# A minibinder against the BACK domain of Kelch-like protein 15

The starting design is a 67-residue minibinder of three helices, set against the BACK domain of human Kelch-like protein 15. Its second and third helices cover a largely hydrophobic surface, while the first touches one edge.

Target sequence: CAEIMRLLDDFGVNIEGVREKLDTFLLDNFVPLMSRPDFLSYLSFEKLMSYLDNDHLSRFPEIELYEAVQSWLRHDRRRWRHTDTIIQNIRFCLMTPTSVFEKVK

Starting design: SSRREMVRSLSPASRRELARILAELVEELDRIRDRLEADGGGDEDRLAKAYIIRDRAKELIEELEAA

Co-folded model of the target and the binder:
């Protein structure tokens, strides 16, 4: 799966409806796919952020999304500088009013 | 081991859906390849990429269907 997505990213020719179906499939299966090292290697910071903004991920419990993101960060130490940005995005997508009230700490 | 983990991480319904999407991808790549070949040597890099992507998609379809 990840190899095909890399090749499509490099291809440059419009594969309109199929690309959307693949992206939707990846989002619908996000948590299981994030257990795979080849998918973790594929997923850039920009792509991860775009997926985290997508409403499809609201189907997964926040704790599962959090664990998946931690796996993504652990996969490559160069990614660790992004930790705060990613964590904030998860909280805004799923628990925005609660995130505002966490100011006590 | 990691190959078995990919098959086990997707439900049977998800495996079938991915196979259907990849079959559509193969059909689209066949159409693009035929157009690029008909255009007469214009974009050999894209032609090579289309062959590679098509072959990889067919391999994954076979793995998904065998599981």
């Amino acid at each position: 799966c990840a190899e095909i997505m890399r090749l499509l990213d490099d291809f440059g020719v419009n594969i309109e409806g199929v690309r959307e179906k693949l992206d939707t499939f990846l989002l619908d299966n996000f948590v299981p796919l994030m257990s795979r090292p080849d998918f973790l290697s594929y997923l850039s910071f920009e792509k991860l952020m775009s997926y985290l903004d997508n409403d499809h991920l609201s189907r997964f419990p926040e704790i599962e999304l959090y664990e998946a993101v931690q796996s993504w960060l652990r996969h490559d130490r160069r990614r660790w500088r992004h930790t705060d940005t990613i964590i904030q995005n998860i909280r805004f997508c799923l628990m925005t009013p609660t995130s505002v009230f966490e100011k006590v700490k | 081991s990691s190959r078995r983990e990919m098959v086990r991480s997707l439900s049977p319904a998800s495996r079938r859906e991915l196979a259907r999407i990849l079959a559509e991808l193969v059909e689209e790549l066949d159409r693009i390849r035929d157009r690029l070949e008909a255009d007469g040597g214009g974009d050999e890099d894209r032609l090579a990429k289309a062959y590679i992507i098509r072959d990889r998609a067919k391999e994954l379809i076979e793995e998904l269907e065998a599981a």

Binder helix 2 runs from target Phe25 toward target Phe11, and helix 3 returns along target Leu7, Ile4 and Glu3. Below, residues belong to the binder unless marked as the target's. Every structure and binding effect here comes from computation, not measurement.

## The paired helices

What happens if Leu18 goes to Met and Lys49 to Tyr?

Result: Predicted binding is slightly weaker, so the starting sequence remains the working design. In helix 2, Met18 keeps target Phe25 and adds target Leu22. In helix 3, Tyr49 still lies against target Phe11 but loses lysine's hydrogen bond to the backbone of target Asp10, which may outweigh the added packing.

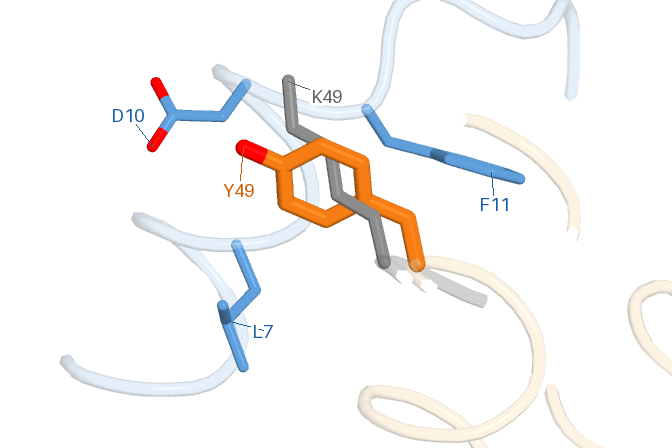
Lys49 to Tyr beside target Leu7, Asp10 and Phe11, with the old side chain gray, the new one orange and target residues blue. In every panel, a dashed line is a polar contact in that particular model; the text counts only contacts that most of the models share.

How does the binder fare with Leu10 to Thr, Ser14 to Thr and Leu25 to Trp?

Result: The calculation strongly disfavors this design, and no reliable binding arrangement emerges. Originally, Leu10 and Ser14 meet target Phe25 and Asn29, while Leu25 fits against target Leu8 and Val18. Tryptophan may be too bulky there, though either threonine could contribute.

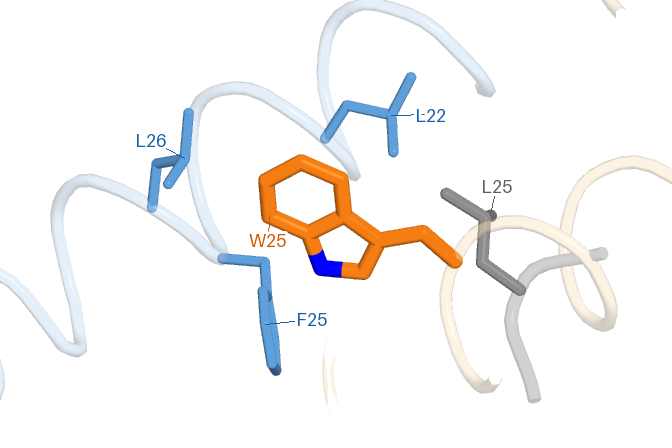
Leu25 to Trp with target Leu22, Phe25 and Leu26, the old binder overlaid on the new pose.

What about Arg46 to Trp, Arg56 to Lys and Ala57 to Phe, all in helix 3?

Result: These mutations are expected to reduce affinity greatly. The binder cannot be placed with confidence, so its new contacts are unknown. Before, Arg46 meets target Val13, Arg56 pairs with target Glu3, and Ala57 grazes target Ile4, where a ring might lack room.

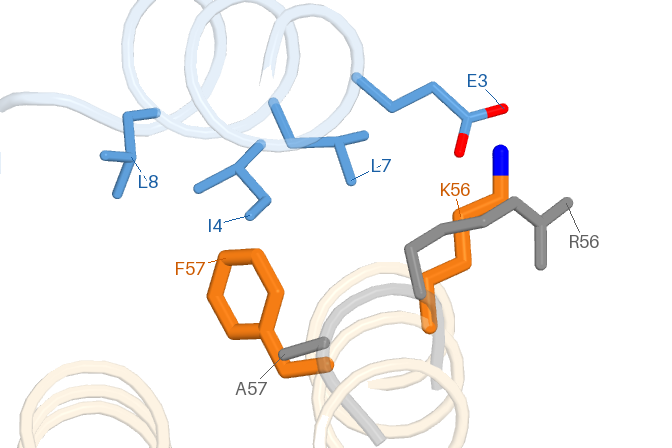
Arg56 to Lys and Ala57 to Phe near target Glu3, Ile4, Leu7 and Leu8.

## The two ends of the interface

What follows from Met6 to Phe and Ala57 to Ser?

Result: Predicted binding is stronger, and both mutations enter the working design. In helix 1, Met6 rests only on target Arg36, whereas Phe6 also reaches target Cys1 and Leu33. Ser57, like alanine, only brushes target Ile4. The ring's broader hydrophobic packing is the likelier explanation, although the two changes are not separated.

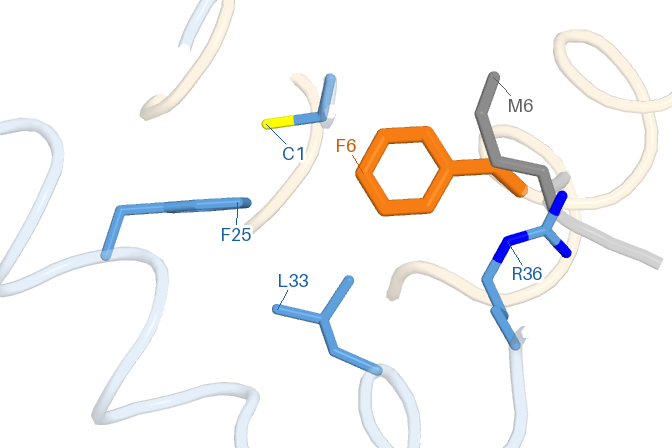
Met6 to Phe among target Cys1, Phe25, Leu33 and Arg36.

At the far end of helix 2, what do Glu28 to Phe and Ile32 to Trp do?

Result: The pair is computed to be favorable and is carried forward. Glu28 hardly meets the target, but Phe28 lies on target Val13 and Ile15. Trp32 offers a larger surface to isoleucine's partners, target Phe11 and Val13. This nonpolar patch plausibly suits broad aromatic faces.

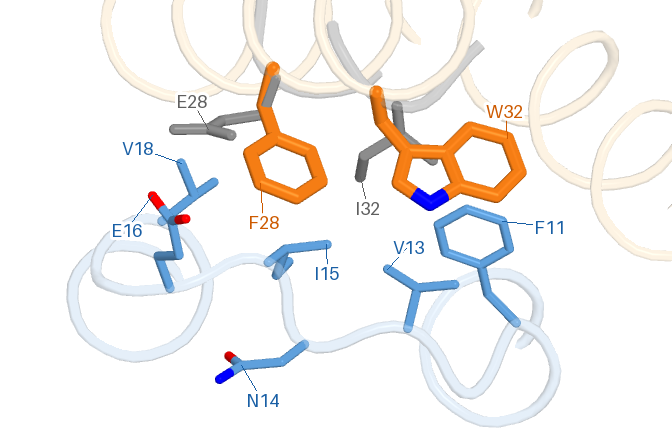
Ile32 to Trp and Glu28 to Phe beside target Phe11, Val13 and Ile15.

## The charged rim and its neighbors

How does helix 3 respond to Arg46 to Gln and Glu59 to Ala?

Result: The mutations are predicted to be harmless, but bring no gain and are not kept. Gln46 gives up arginine's hydrogen bond to the backbone of target Phe11, suggesting that this bond is worth little. Position 59 has no lasting target contact either way.

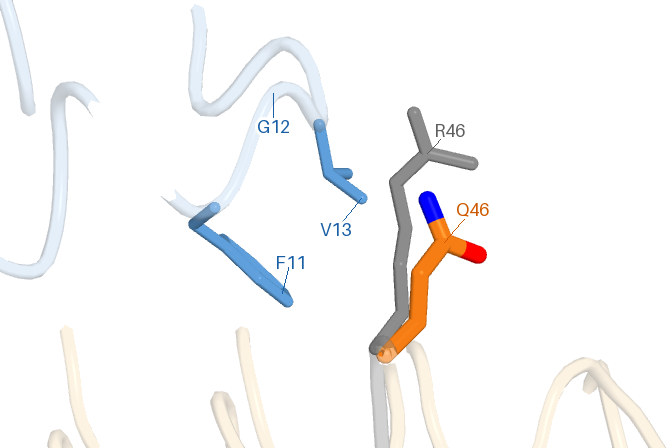
Arg46 to Gln near target Phe11, Gly12 and Val13.

What if Glu17 goes to Asp and Arg56 to Ala?

Result: Predicted binding is about the same, and the working design stands. The shorter Asp17 loses a marginal contact with target Phe25. Ala56 trades the salt bridge to target Glu3 for contact with target Ile4. Exposed salt bridges often contribute little, because water competes for both charges.

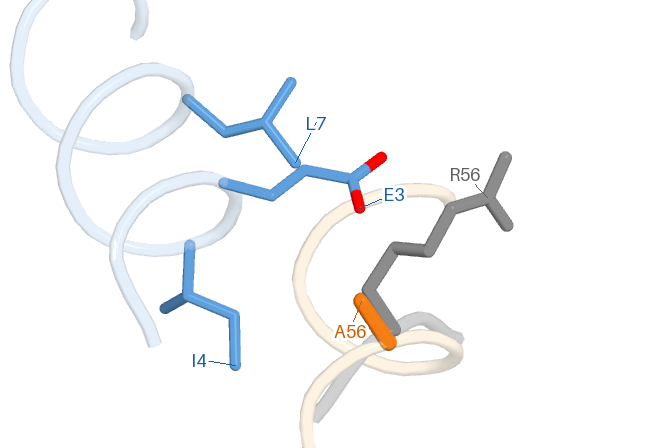
Arg56 to Ala beside target Glu3, Ile4 and Leu7.

And Ser11 to Thr, together with Arg46 to Gln and Arg56 to Ala?

Result: The calculation has no clear preference, so nothing is adopted. Position 11, in a loop, makes no consistent target contact before or after. The polar bonds of both arginines give way to glancing contacts, apparently at little cost.

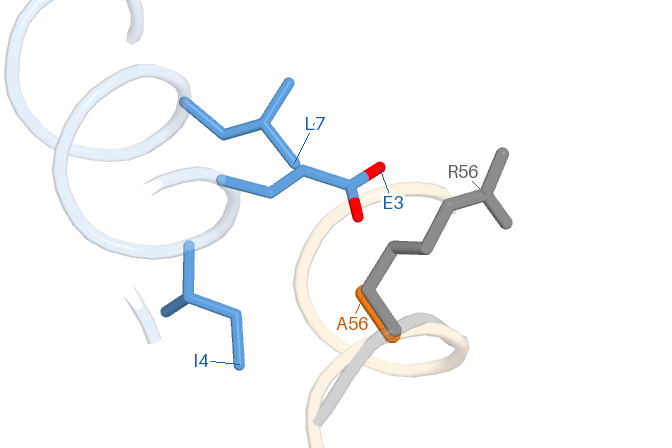
Arg56 to Ala, with target Glu3, Ile4 and Leu7 alongside.

What do Arg46 to Gln and Arg56 to Ala do without the loop mutation?

Result: They are computed to be neutral, leaving the working design unchanged. The same bonds to target Phe11 and Glu3 disappear, so Thr11 is unlikely to be hiding a penalty in the previous design.

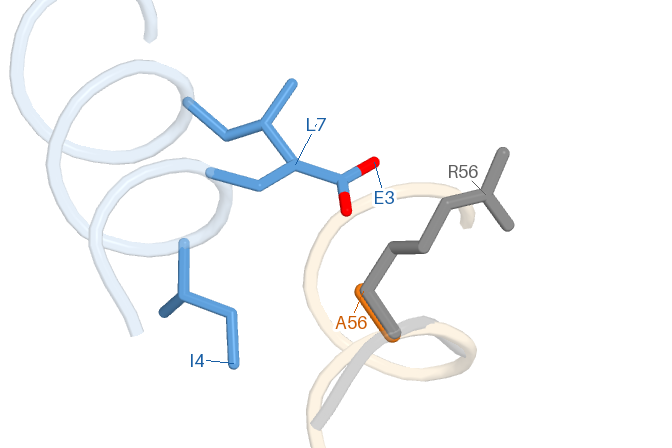
Target Glu3, Ile4 and Leu7 around the Arg56 to Ala mutation.

In helix 2, what comes of Glu17 to Arg and Phe28 to Trp?

Result: Affinity is expected to stay about level, and neither is retained. Where glutamate only skims target Phe25, Arg17 rests on it and forms a salt bridge with target Asp28. Trp28 keeps phenylalanine's partners and adds target Asn14. Losses elsewhere, including the hydrogen bond from Ser14 to target Asn29, may offset these gains.

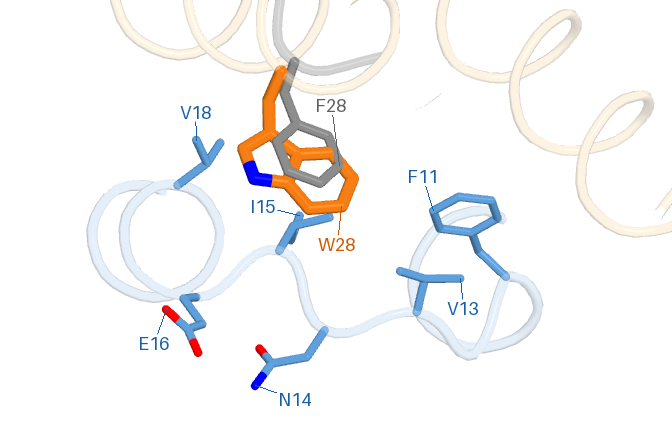
Phe28 to Trp beside target Val13, Asn14 and Ile15.

## Helix 1 and the end of helix 3

What is the effect of Phe6 to Ala with Arg56 to Ala?

Result: Predicted binding is far weaker. Ala6 no longer reaches target Cys1, Leu33 or Arg36, and Ala56 again lacks the bridge to target Glu3. Since Ala56 is tolerated in three other designs, the missing ring is the probable cause.

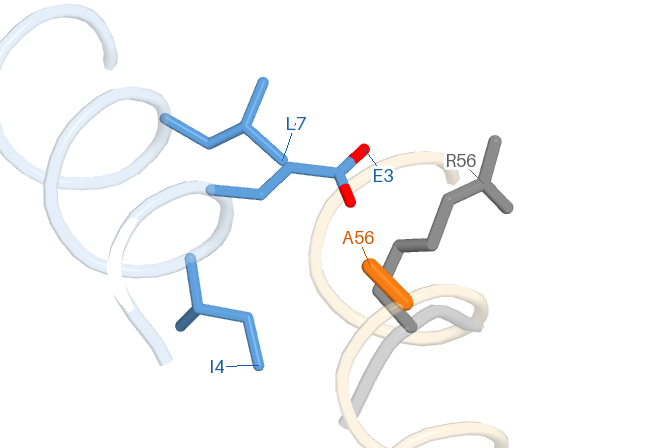
Arg56 to Ala shown with target Glu3, Ile4 and Leu7.

How about Phe6 to Tyr, Arg56 to Thr and Leu60 to Met?

Result: This combination is disfavored by the calculation. Tyr6 keeps phenylalanine's partners, Thr56 touches target Glu3 and Ile4 without a salt bridge, and Met60 adds target Cys1 to leucine's contact with target Ile4. These contacts do not readily explain the decline, though burying tyrosine's hydroxyl could be costly.

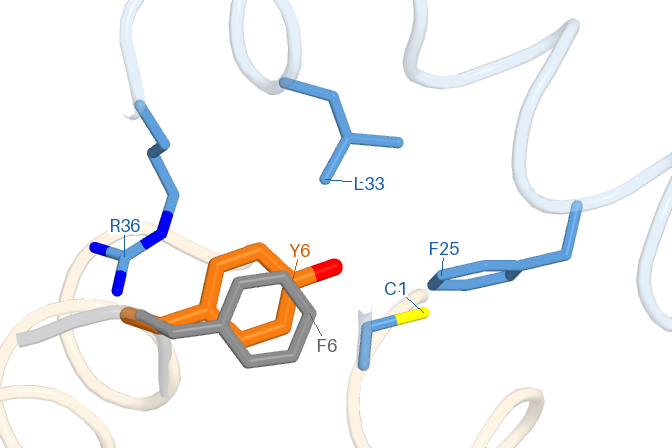
Phe6 to Tyr among target Cys1, Phe25, Leu33 and Arg36.

## The center of the interface

What happens in helix 2 with Leu18 to Phe and Leu25 to Tyr?

Result: The pair is predicted to be very harmful, and yields no dependable model of the complex. Leu18 normally meets target Phe25, and Leu25 nestles among target Leu8, Ile15 and Val18. Both designs with an aromatic residue at 25 fare badly, suggesting limited space, although each carries other mutations.

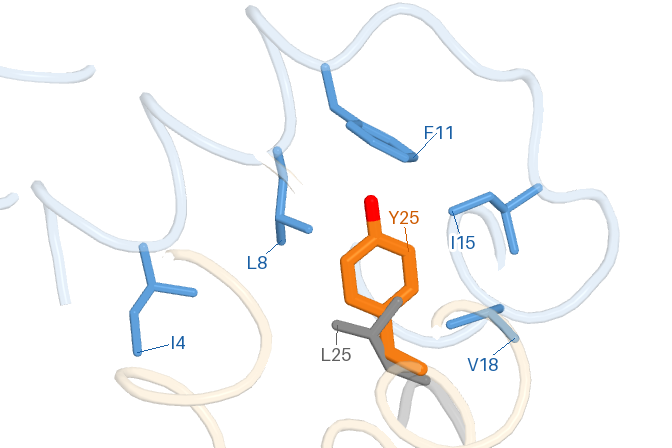
Leu25 to Tyr near target Leu8, Phe11, Ile15 and Val18.

And in helix 3, with Lys49 to Asn and Ser57 to Tyr?

Result: This design is computed to be highly unfavorable, and its placement is uncertain. Neutral asparagine cannot reproduce lysine's salt bridge with target Asp10. Tyr57, like Phe57 earlier, puts a ring where a small residue sits near target Ile4. Either change could be responsible.

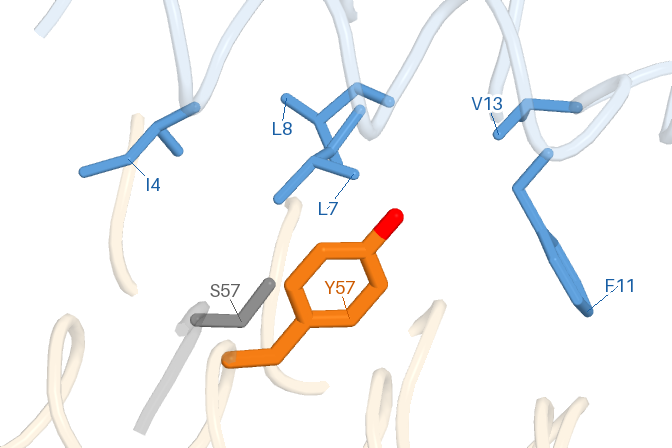
Ser57 to Tyr with target Ile4, Leu7, Leu8 and Phe11.

## Along helix 2 and into helix 3

What do Phe28 to Gln and Trp32 to Tyr bring?

Result: They are expected to reduce affinity, so Phe28 and Trp32 stay. Gln28 keeps target Ile15 but loses target Val13, while Tyr32 covers target Phe11 and Val13 with a smaller ring. Reduced hydrophobic coverage is a reasonable explanation.

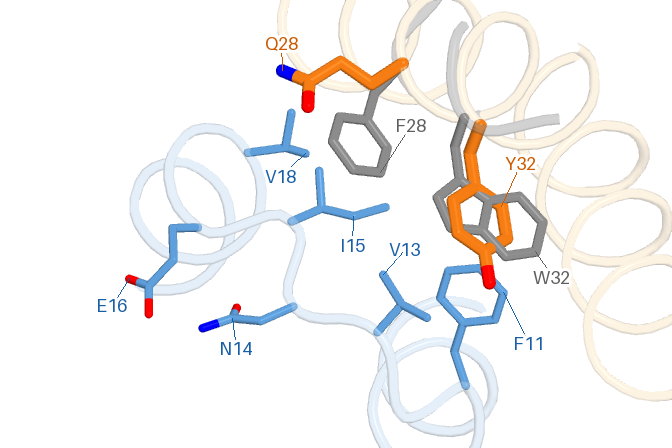
Phe28 to Gln and Trp32 to Tyr beside target Phe11, Val13 and Ile15.

How does the binder take Ile21 to Pro, Arg46 to Gln and Asp55 to Ser?

Result: The set is favored by the calculation, and all three join the working design. Pro21 keeps isoleucine's contacts with target Lys21 and Leu22, Gln46 loses the hydrogen bond to target Phe11, and position 55 stays off the interface. Elsewhere, Phe6 gains target Phe25. Proline can bend a helix and might adjust the fit, but the contacts leave the cause unclear.

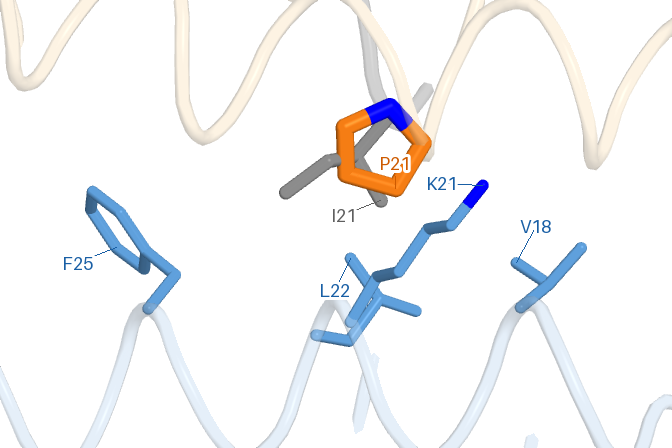
Ile21 to Pro beside target Val18, Lys21, Leu22 and Phe25.

What about Glu44 to Pro and Glu59 to Ala in helix 3?

Result: Predicted binding hardly changes, and the mutations are left out. Neither position engages the target before or after, which fits the outcome.

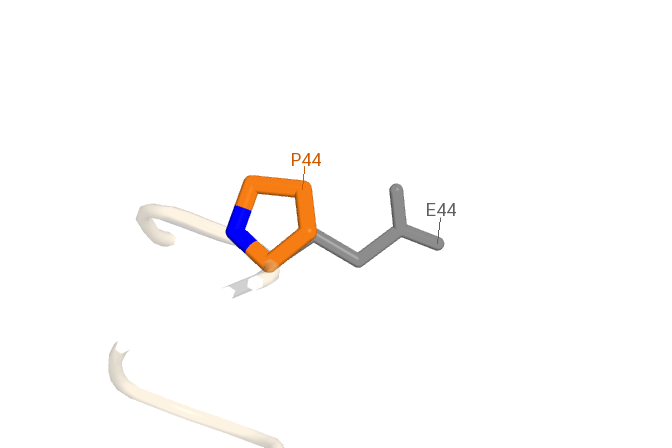
Glu44 to Pro, with no target residue near enough to show.

## What the target asks of a binder

The best design overall carries Phe6, Pro21, Phe28, Trp32, Gln46, Ser55 and Ser57. Its interface is confidently modelled, and its predicted binding is far stronger than the starting design's.

Final design: SSRREFVRSLSPASRRELARPLAELVEFLDRWRDRLEADGGGDEDQLAKAYIIRSRSKELIEELEAA

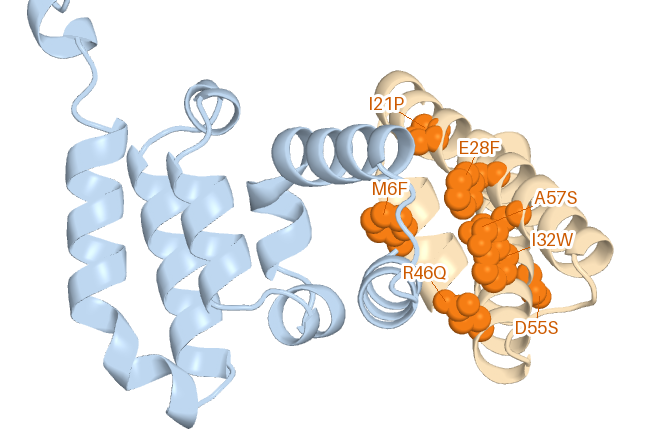
The final complex, with the target pale blue, the binder pale orange and side chains that differ from the start as orange spheres.

The predictions favor an aliphatic center with aromatic ends. Leu25, Leu29, Ile52 and Ile53 cover target Leu7, Leu8 and Phe11, while Leu18 meets target Phe25. At one end, Phe6 spans target Cys1, Phe25, Leu33 and Arg36. At the other, Phe or Trp at 28 and Trp at 32 cover target Phe11, Val13 and Ile15.

Lys49 seems worth keeping beside target Asp10, whereas positions 17, 46 and 56 tolerate change, and Pro21 is supported only alongside its companion mutations. The calculations disfavor designs that strip the ring from position 6, put smaller, more polar residues at 28 and 32, or introduce large aromatics at 25 or 57.